# Binder notebook: *Catellatospora* actinorhodin polyketide synthase acyl carrier protein

Target, actinorhodin polyketide synthase acyl carrier protein from *Catellatospora*: MSTMSEFTIEDVRRVLRDVAGASSVDLDGDISQTSFADLGYDSLALLETTARLQRDLSIKLPDDAVLAIRTPAQLIDLVGTARSVRS

Starting binder, a nanobody numbered sequentially along the chain: QVQLVESGGGLVQAGGSLRLSCAASGFTSSIRAMGWYRQAPGKEREFVAAIVRSIGVTYYADSVKGRFTISRDNAKNTVYLQMNSLKPEDTAVYYCAVLSGSGTSSGRDFAYWGQGTQVTVSS

Predicted structure:
């Protein structure tokens, strides 16, 4: 089983850079509390982001999770919880 | 020091309901999620439900979906488990658990646990 030991802000940067519809805002700064909308990512980009994470990390996210997250910090909390309850 | 105080367990007839509560105190790091696990005699502890503290997203074990509802009150650092349509198979000690924003290198396990509250469902 290949999992990351911790899902971090750098992991968020990596997946956001890979998603179509890339940001016009610099992702290298302190983005943890900046909304995805302000980073240039719409709902379709977030759906692709969450789909990639589910596949890459072998986790399941609730169907309404995309509607709930607004910021990278919240995504980290969501993914971290999903990894802790995976079974 | 970290304390988790469960309440609400008891004896109930099949088809009945119970509501569990767990209050968390003494945390020096952020709480990422709160949840419930259970352990029946002779079995391994199993996941029941969890809720992400900041955004309220919920996770459920398949065996309890549609019957159990987890909720939270962030002002009180308290999590609740509403258990409806209880079955004898739900009989177990129910443990409150907290996932902090630090402390697990694997990202897999809740690190803080309560003493548990007994739920017994008679047929």

Every structure and every binding outcome below was computed by structure prediction; none was measured.

## 1. Val52 to Lys, Thr104 to Leu

The first variant was built on the starting design, which served as the incumbent. Val52, in the binder's CDR2, packed against target Asp77 and Thr81. Thr104, in CDR3, had no lasting contact with the target.

Owing to Val52 to Lys and Thr104 to Leu, the predicted complex weakened greatly, and the starting design remained the incumbent. The model could not place this variant reliably, so no new contacts could be read. Lysine may have cost the compact nonpolar surface that valine offered, even with an acidic residue nearby.

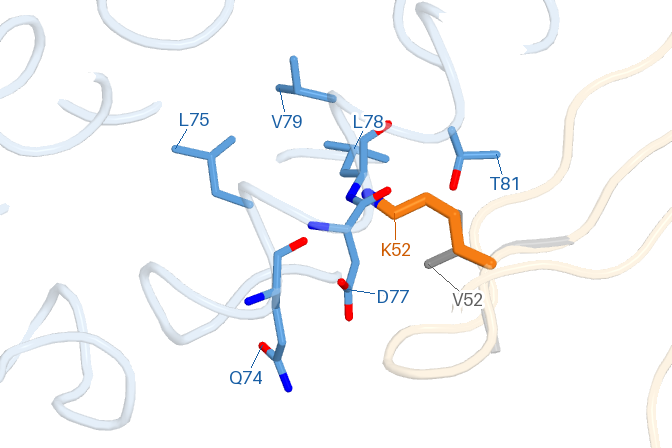
Val52 to Lys, with the old side chain in gray, the new one in orange and target residues including Asp77, Leu78 and Thr81 in blue; the variant is laid onto the earlier design's pose. Only one of the repeated predictions is pictured each time, with dashes for its possible hydrogen bonds; the description keeps to bonds found in a majority of the models.

## 2. Arg32 to Tyr, Val52 to Ile

Arg32, in the binder's CDR1, packed on target Asp77 and Gly80 and formed a salt bridge with Asp77. Val52 in CDR2 lay against target Asp77 and Thr81.

Predicted binding verdict, Arg32 to Tyr with Val52 to Ile in the binder: worsened. The incumbent was kept. Tyr32 still packed on Asp77 but lost the salt bridge and the contact with Gly80. Ile52 kept both of valine's contacts and added target Leu78, while the binder's Ile55 lost its own contact with Leu78. Losing a positive charge beside an acidic residue is a plausible reason, though the pair was not separated.

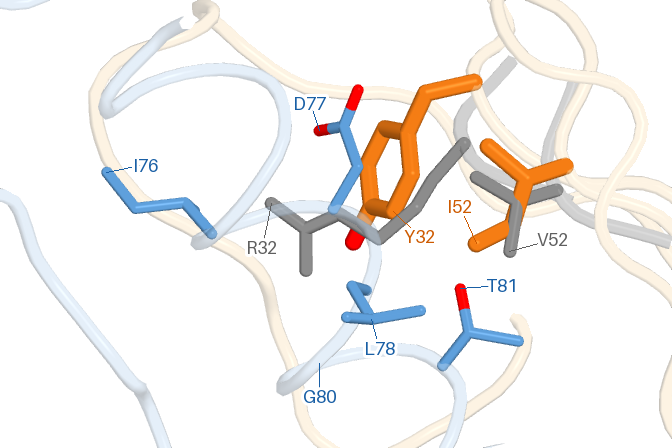
Arg32 to Tyr and Val52 to Ile, drawn with target Asp77, Leu78, Gly80 and Thr81.

## 3. Ala33 to Arg, Ser105 to Met

Ala33, in the binder's CDR1, packed on target Thr81. Ser105, in CDR3, had no steady partner on the target.

The entry for Ala33 to Arg and Ser105 to Met lists its predicted effect on binding as strongly unfavorable, so the starting design stayed in place. No dependable pose emerged. A long, charged arginine may have been too large for a spot where a small alanine had sat against the target.

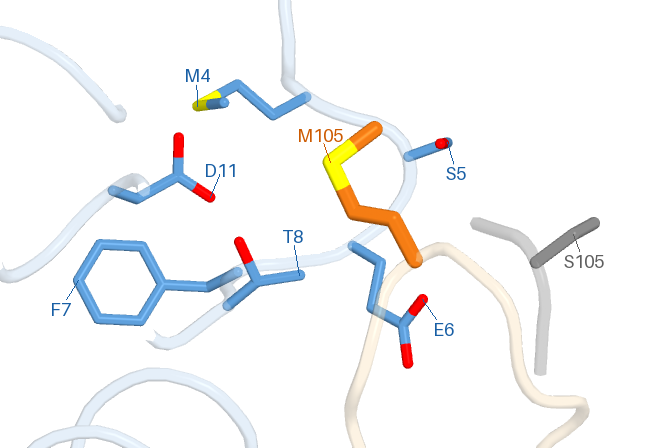
Ser105 to Met, laid onto the earlier design's pose, with target residues including Met4, Phe7, Thr8 and Asp11.

## 4. Ser102 to Arg, Gly107 to Ile

Both positions lie in the binder's CDR3. Ser102 had no steady target contact, and Gly107 only grazed target Ser84.

Note re Ser102 to Arg and Gly107 to Ile: predicted to improve affinity for the target. This variant became the incumbent. Ile107 packed on target Ile76 and Gly80 and made a backbone-to-backbone hydrogen bond with Phe7. Nearby, the binder's Thr104 gained a hydrogen bond to target Ser32 and packed on Ala73, and Ser105 paired backbone to backbone with Ile9. Arg102 still made no steady contact. The added nonpolar surface of isoleucine may have helped, but the two substitutions were not tested apart.

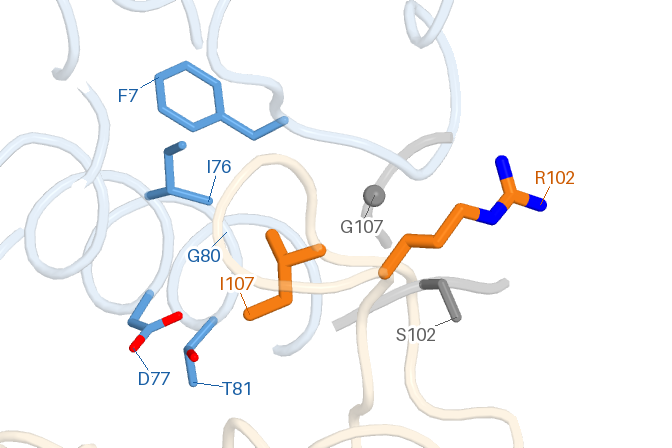
Gly107 to Ile and Ser102 to Arg, with the old binder laid onto the new pose and target residues including Phe7, Ile76 and Gly80.

## 5. Val52 to Met, Ser106 to Tyr

In the new incumbent, Val52 of CDR2 still packed on target Asp77 and Thr81. Ser106, in the binder's CDR3, packed on target Thr8.

For the variant with Val52 to Met and Ser106 to Tyr, modelled binding to the target probably deteriorated, and by a large margin. The incumbent held. The variant's position on the target was too uncertain to give contacts. Both new side chains are much larger than the old ones, so crowding is a reasonable guess.

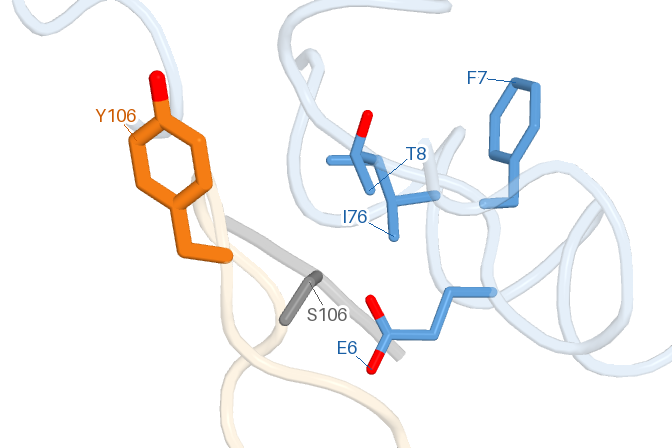
Ser106 to Tyr, laid onto the earlier design's pose, with target Glu6, Phe7, Thr8 and Ile76.

## 6. Val52 to Lys, Asp109 to Thr

Val52 in CDR2 packed on target Asp77 and Thr81, as before. Asp109, in the binder's CDR3, formed a hydrogen bond with target Ser84.

Val52 to Lys with Asp109 to Thr left the predicted hold of the binder on the target, versus the incumbent, far looser. The incumbent was retained. Without a trustworthy pose, the fate of the Ser84 bond was unknown. Lysine at 52 again replaced a compact nonpolar side chain with a long charged one, which may have mattered here too.

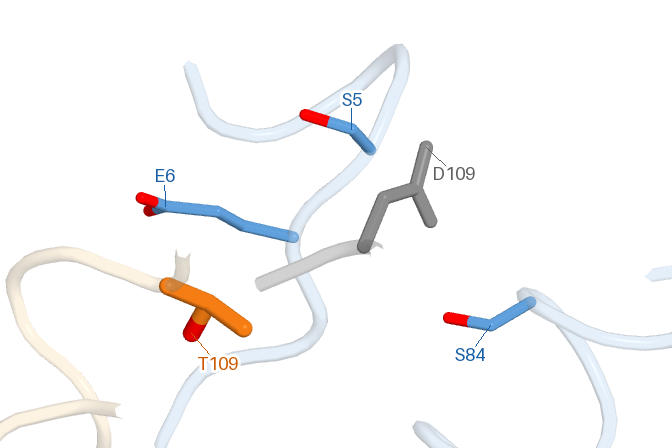
Asp109 to Thr, laid onto the earlier design's pose, with target Ser5, Glu6 and Ser84.

## 7. Tyr59 to Asn, Leu99 to Lys

Tyr59, in the binder's CDR2, packed on target Pro62, Thr81, Ala82 and Val85, and its side chain hydrogen-bonded to the backbone of Leu78. Leu99, in CDR3, packed on target Thr81.

Owing to Tyr59 to Asn and Leu99 to Lys, the predicted complex weakened severely; the incumbent was unchanged. The interface could not be modelled with confidence. Asparagine is small and polar, and probably could not replace the broad aromatic surface of tyrosine.

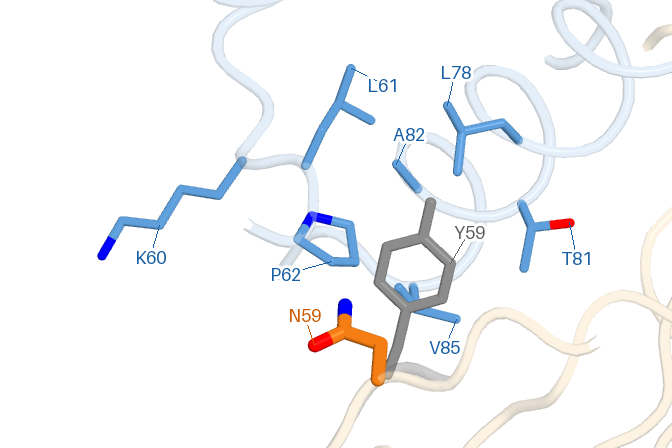
Tyr59 to Asn, laid onto the earlier design's pose, with target residues including Pro62, Leu78, Ala82 and Val85.

## 8. Val52 to Ala, Ile107 to Pro

Val52 in CDR2 packed on target Asp77 and Thr81. Ile107, in the binder's CDR3, packed on target Ile76 and Gly80 and shared a backbone-to-backbone hydrogen bond with Phe7.

Predicted binding verdict, Val52 to Ala with Ile107 to Pro in the binder: much worsened. The incumbent carried on. No reliable contacts were available for either new residue. Alanine offers less nonpolar surface than valine, and proline restricts the backbone; either change could have hurt.

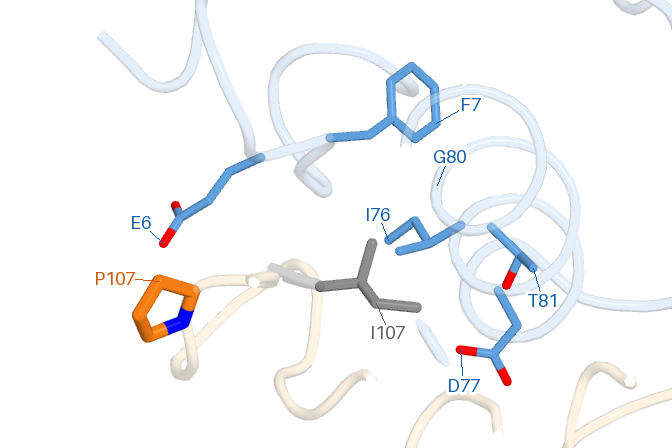
Ile107 to Pro, laid onto the earlier design's pose, with target residues including Phe7, Ile76, Asp77 and Gly80.

## 9. Tyr59 to Lys, Ser106 to Tyr

Tyr59 in CDR2 held its packing on target Pro62, Thr81, Ala82 and Val85 and its bond to the backbone of Leu78. Ser106 in CDR3 packed on target Thr8.

The entry for Tyr59 to Lys and Ser106 to Tyr lists its predicted effect on binding as strongly unfavorable, and the incumbent remained. The binding pose was not resolved with any certainty. Lysine has length but no aromatic ring, and its charge suits a largely nonpolar patch poorly, a likely part of the loss.

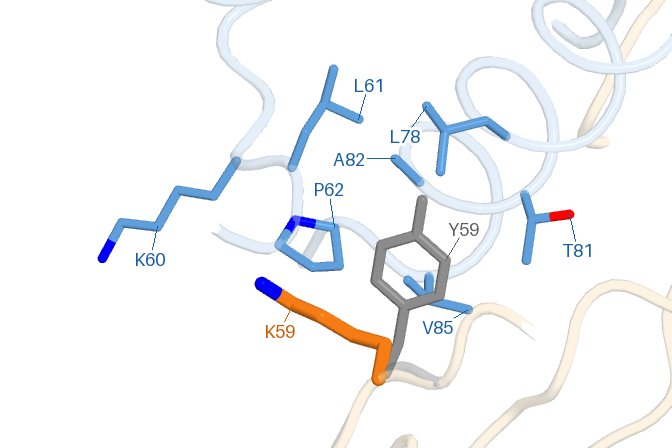
Tyr59 to Lys, laid onto the earlier design's pose, with target residues including Pro62, Leu78, Thr81 and Val85.

## 10. Ile107 to Tyr, Asp109 to Gln

Both substitutions fell in the binder's CDR3. Ile107 packed on target Ile76 and Gly80 and bonded backbone to backbone with Phe7; Asp109 hydrogen-bonded to target Ser84.

Note re Ile107 to Tyr and Asp109 to Gln: predicted to weaken affinity for the target greatly. The incumbent stayed. Tyr107 merely brushed target Met4, and Gln109 packed on Ser84 without the hydrogen bond. The binder's Thr104 and Ser105 also lost their contacts with target Ser32, Ala73 and Ile9. Tyrosine's bulk may have displaced the loop.

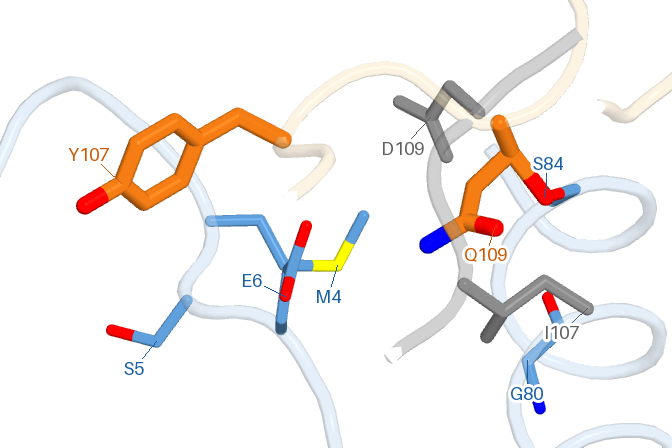
Ile107 to Tyr and Asp109 to Gln, with the old binder laid onto the new pose and target residues including Met4, Gly80 and Ser84.

## 11. Tyr59 to Gly, Ile107 to Leu

Tyr59 in CDR2 packed on target Pro62, Thr81, Ala82 and Val85 and bonded to the backbone of Leu78. Ile107 in CDR3 covered target Ile76 and Gly80, with its backbone bonded to that of Phe7.

For the variant with Tyr59 to Gly and Ile107 to Leu, modelled binding to the target probably deteriorated, again by a wide margin. The incumbent was kept. No firm placement was found. Glycine has no side chain with which to fill tyrosine's place, which offers a likely explanation, although leucine's share is unknown.

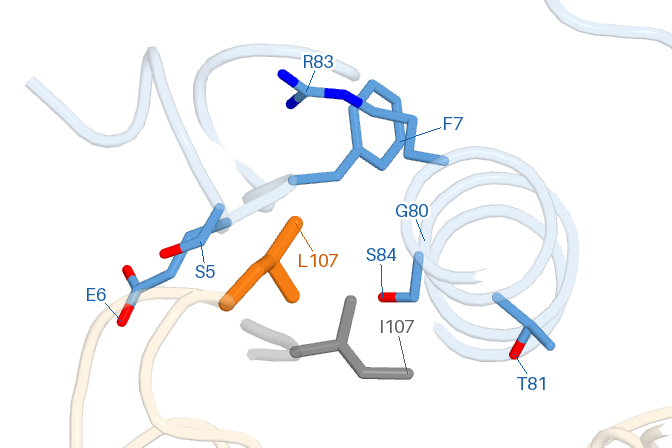
Ile107 to Leu, laid onto the earlier design's pose, with target residues including Phe7, Gly80, Thr81 and Ser84.

## 12. Ala50 to Thr, Ser106 to Asn

Ala50, in the binder's CDR2, came only lightly against target Thr81 and Val85. Ser106 in CDR3 packed on target Thr8.

Ala50 to Thr with Ser106 to Asn left the predicted hold of the binder on the target, versus the incumbent, far looser. The incumbent was not replaced. The modelled arrangement was too doubtful to interpret. Both replacements were larger than the originals, so a tight fit at one or both sites is possible.

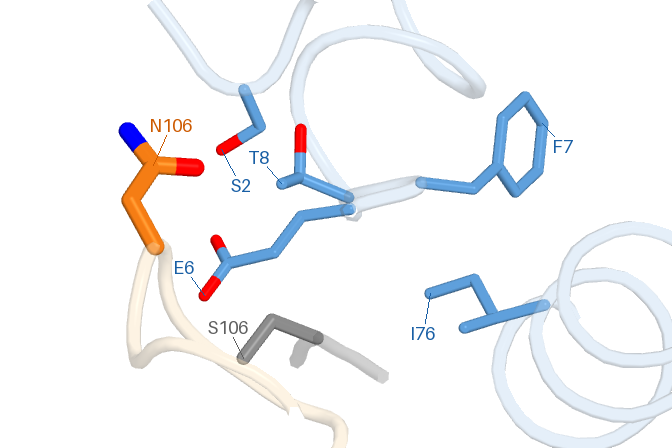
Ser106 to Asn, laid onto the earlier design's pose, with target residues including Glu6, Phe7, Thr8 and Ile76.

## 13. Ser54 to Asn, Ser105 to Gln

Ser54, in the binder's CDR2, hydrogen-bonded to target Asp77. Ser105, in CDR3, packed on target Ile9 and paired with it backbone to backbone.

Owing to Ser54 to Asn and Ser105 to Gln, the predicted complex weakened sharply, leaving the incumbent in place. Its contacts could not be established. Both new side chains stayed polar but grew longer, so size may have counted more than polarity.

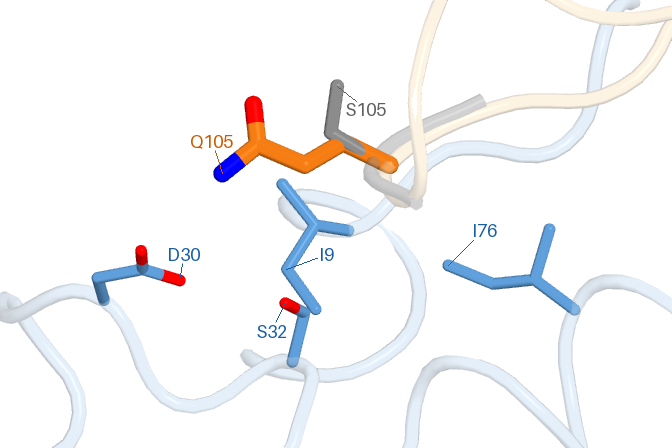
Ser105 to Gln, drawn with target Ile9, Asp30, Ser32 and Ile76.

## 14. Ile55 to Leu, Ile107 to Leu

Ile55, in the binder's CDR2, packed on target Ala68, Gln74 and Leu78. Ile107 in CDR3 packed on target Ile76 and Gly80 and kept its backbone bond with Phe7.

Predicted binding verdict, Ile55 to Leu with Ile107 to Leu in the binder: much worsened. The incumbent survived. The model gave no secure pose. Leucine matches isoleucine in size and nonpolar character but branches differently, so side-chain shape may have mattered at either site.

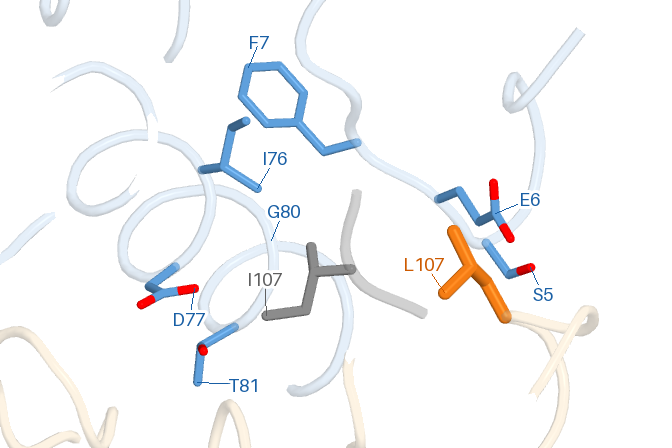
Ile107 to Leu, laid onto the earlier design's pose, with target residues including Phe7, Ile76 and Gly80.

## 15. Tyr59 to Phe, Leu99 to Glu

Tyr59 in CDR2 packed on target Pro62, Thr81, Ala82 and Val85 and bonded to the backbone of Leu78. Leu99 in CDR3 packed on target Thr81.

The entry for Tyr59 to Phe and Leu99 to Glu lists its predicted effect on binding as favorable, and this variant became the incumbent. Phe59 kept all four packing contacts and added Leu78, in place of the hydrogen bond. Glu99 lightly touched target Gly80, Thr81 and Ser84. The binder's Val57 now packed on target Ala65, and the backbone of Arg108 hydrogen-bonded to Ser84, while Thr104 and Ser105 lost their target contacts. Phenylalanine's ring suits this nonpolar patch, but credit could not be divided between the two.

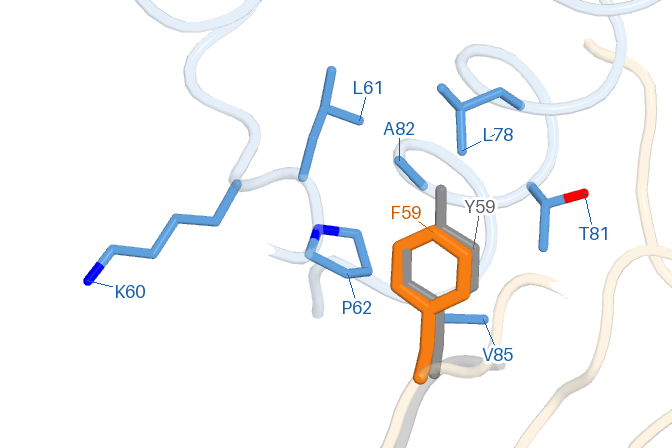
Tyr59 to Phe, drawn with target residues including Pro62, Leu78, Thr81, Ala82 and Val85.

## 16. Thr104 to His, Ile107 to Val

In the new incumbent, Thr104 of CDR3 had no steady target contact. Ile107 now packed on target Met4 and Ser5 and bonded backbone to backbone with Met4.

Note re Thr104 to His and Ile107 to Val: predicted to leave affinity for the target about as it was. The incumbent was retained. Neither His104 nor Val107 held a steady contact, and the binder's Val57 lost its packing on target Ala65. The contacts lost here may therefore have contributed little in this pose.

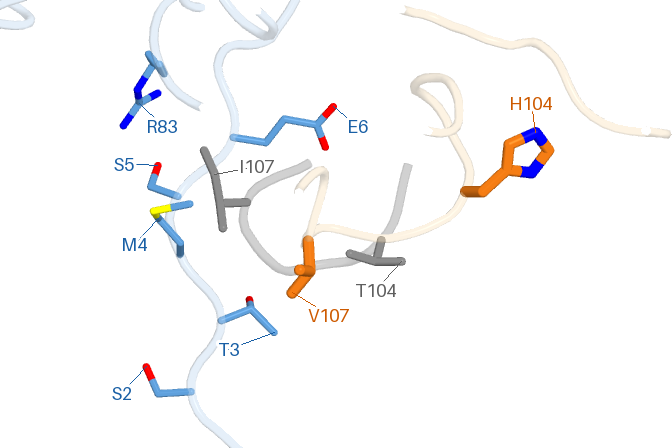
Ile107 to Val and Thr104 to His, drawn with target residues including Met4, Ser5, Glu6 and Arg83.

## 17. Ser30 to Arg, Ala111 to Asp

Ser30, in the binder's CDR1, and Ala111, in CDR3, both lacked steady target contacts.

For the variant with Ser30 to Arg and Ala111 to Asp, modelled binding to the target probably improved, and it became the incumbent. Arg30 formed a salt bridge with target Asp77, and the binder's Glu99 gained a hydrogen bond to Thr81. Asp111 touched nothing steadily. Opposite charges at Asp77 offer a plausible reason, though Asp111 was never tested alone.

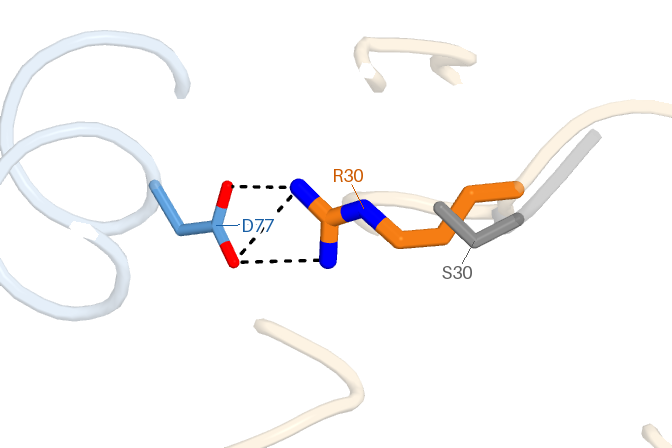
Ser30 to Arg, drawn with target Asp77.

## 18. Ala50 to Gly, Phe59 to Tyr

Ala50 in CDR2 rested lightly against target Thr81 and Val85. Phe59, also in CDR2, packed on target Pro62, Leu78, Thr81, Ala82 and Val85.

Ala50 to Gly with Phe59 to Tyr left the predicted hold of the binder on the target, versus the incumbent, far looser. The incumbent stood. Gly50 made no steady contact; Tyr59 regained its bond to the backbone of Leu78 and kept most of the packing. These modest changes in contact do not explain so large a predicted loss.

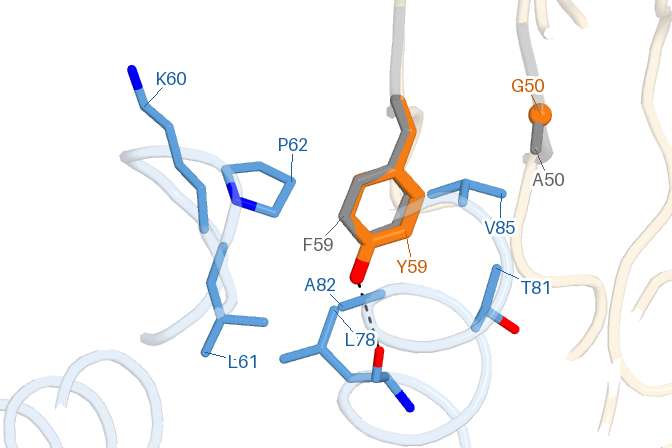
Phe59 to Tyr and Ala50 to Gly, drawn with target residues including Pro62, Leu78, Thr81 and Val85.

## The overall best design

The variant from entry 17 finished as the overall best, with a confidently modelled interface and predicted binding far better than the starting design's. It carried Ser30 to Arg, Tyr59 to Phe, Leu99 to Glu, Ser102 to Arg, Gly107 to Ile and Ala111 to Asp.

Final binder: QVQLVESGGGLVQAGGSLRLSCAASGFTSRIRAMGWYRQAPGKEREFVAAIVRSIGVTFYADSVKGRFTISRDNAKNTVYLQMNSLKPEDTAVYYCAVESGRGTSSIRDFDYWGQGTQVTVSS

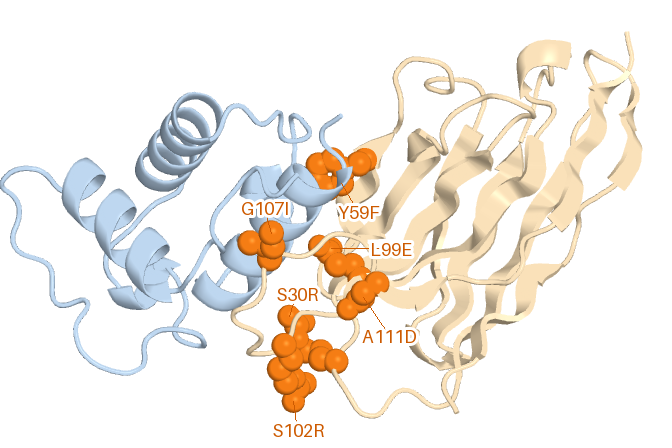
The whole final complex, with the target in pale blue, the binder in pale orange and the side chains that differ from the start as orange spheres.

## What this target wants from a binder

The predictions favored positive charge facing target Asp77. Binder Arg30 and Arg32 both formed salt bridges there, with Ser54 adding a hydrogen bond. Replacing Arg32 with tyrosine accompanied a loss, though Val52 changed too.

Beside that acidic spot, the predictions favored compact nonpolar side chains. Val52 outlasted lysine, methionine, alanine and isoleucine, always in paired tests. Ile55 and Val57 covered neighboring nonpolar surface, and small Ala33 sat against Thr81. Large or charged replacements at 33 and 52 are best avoided.

Position 59 called for a broad aromatic ring against Pro62, Leu78, Ala82 and Val85. Asparagine, lysine and glycine all accompanied large predicted losses. Phenylalanine was in the best design, but its advantage over tyrosine is unproven, since position 99 or 50 changed alongside it.

In CDR3, Glu99 reached Thr81 and Ser84 through hydrogen bonds, the backbone of Arg108 bonded to Ser84, and Phe110 packed on Ser84 and Val85. Lysine at 99 fared badly, but only alongside a damaging change at 59. At 107, isoleucine arrived with an improvement and valine later cost little, whereas proline, tyrosine and leucine accompanied large losses. Because every test changed two residues, these remain leads for single-substitution tests, not settled rules.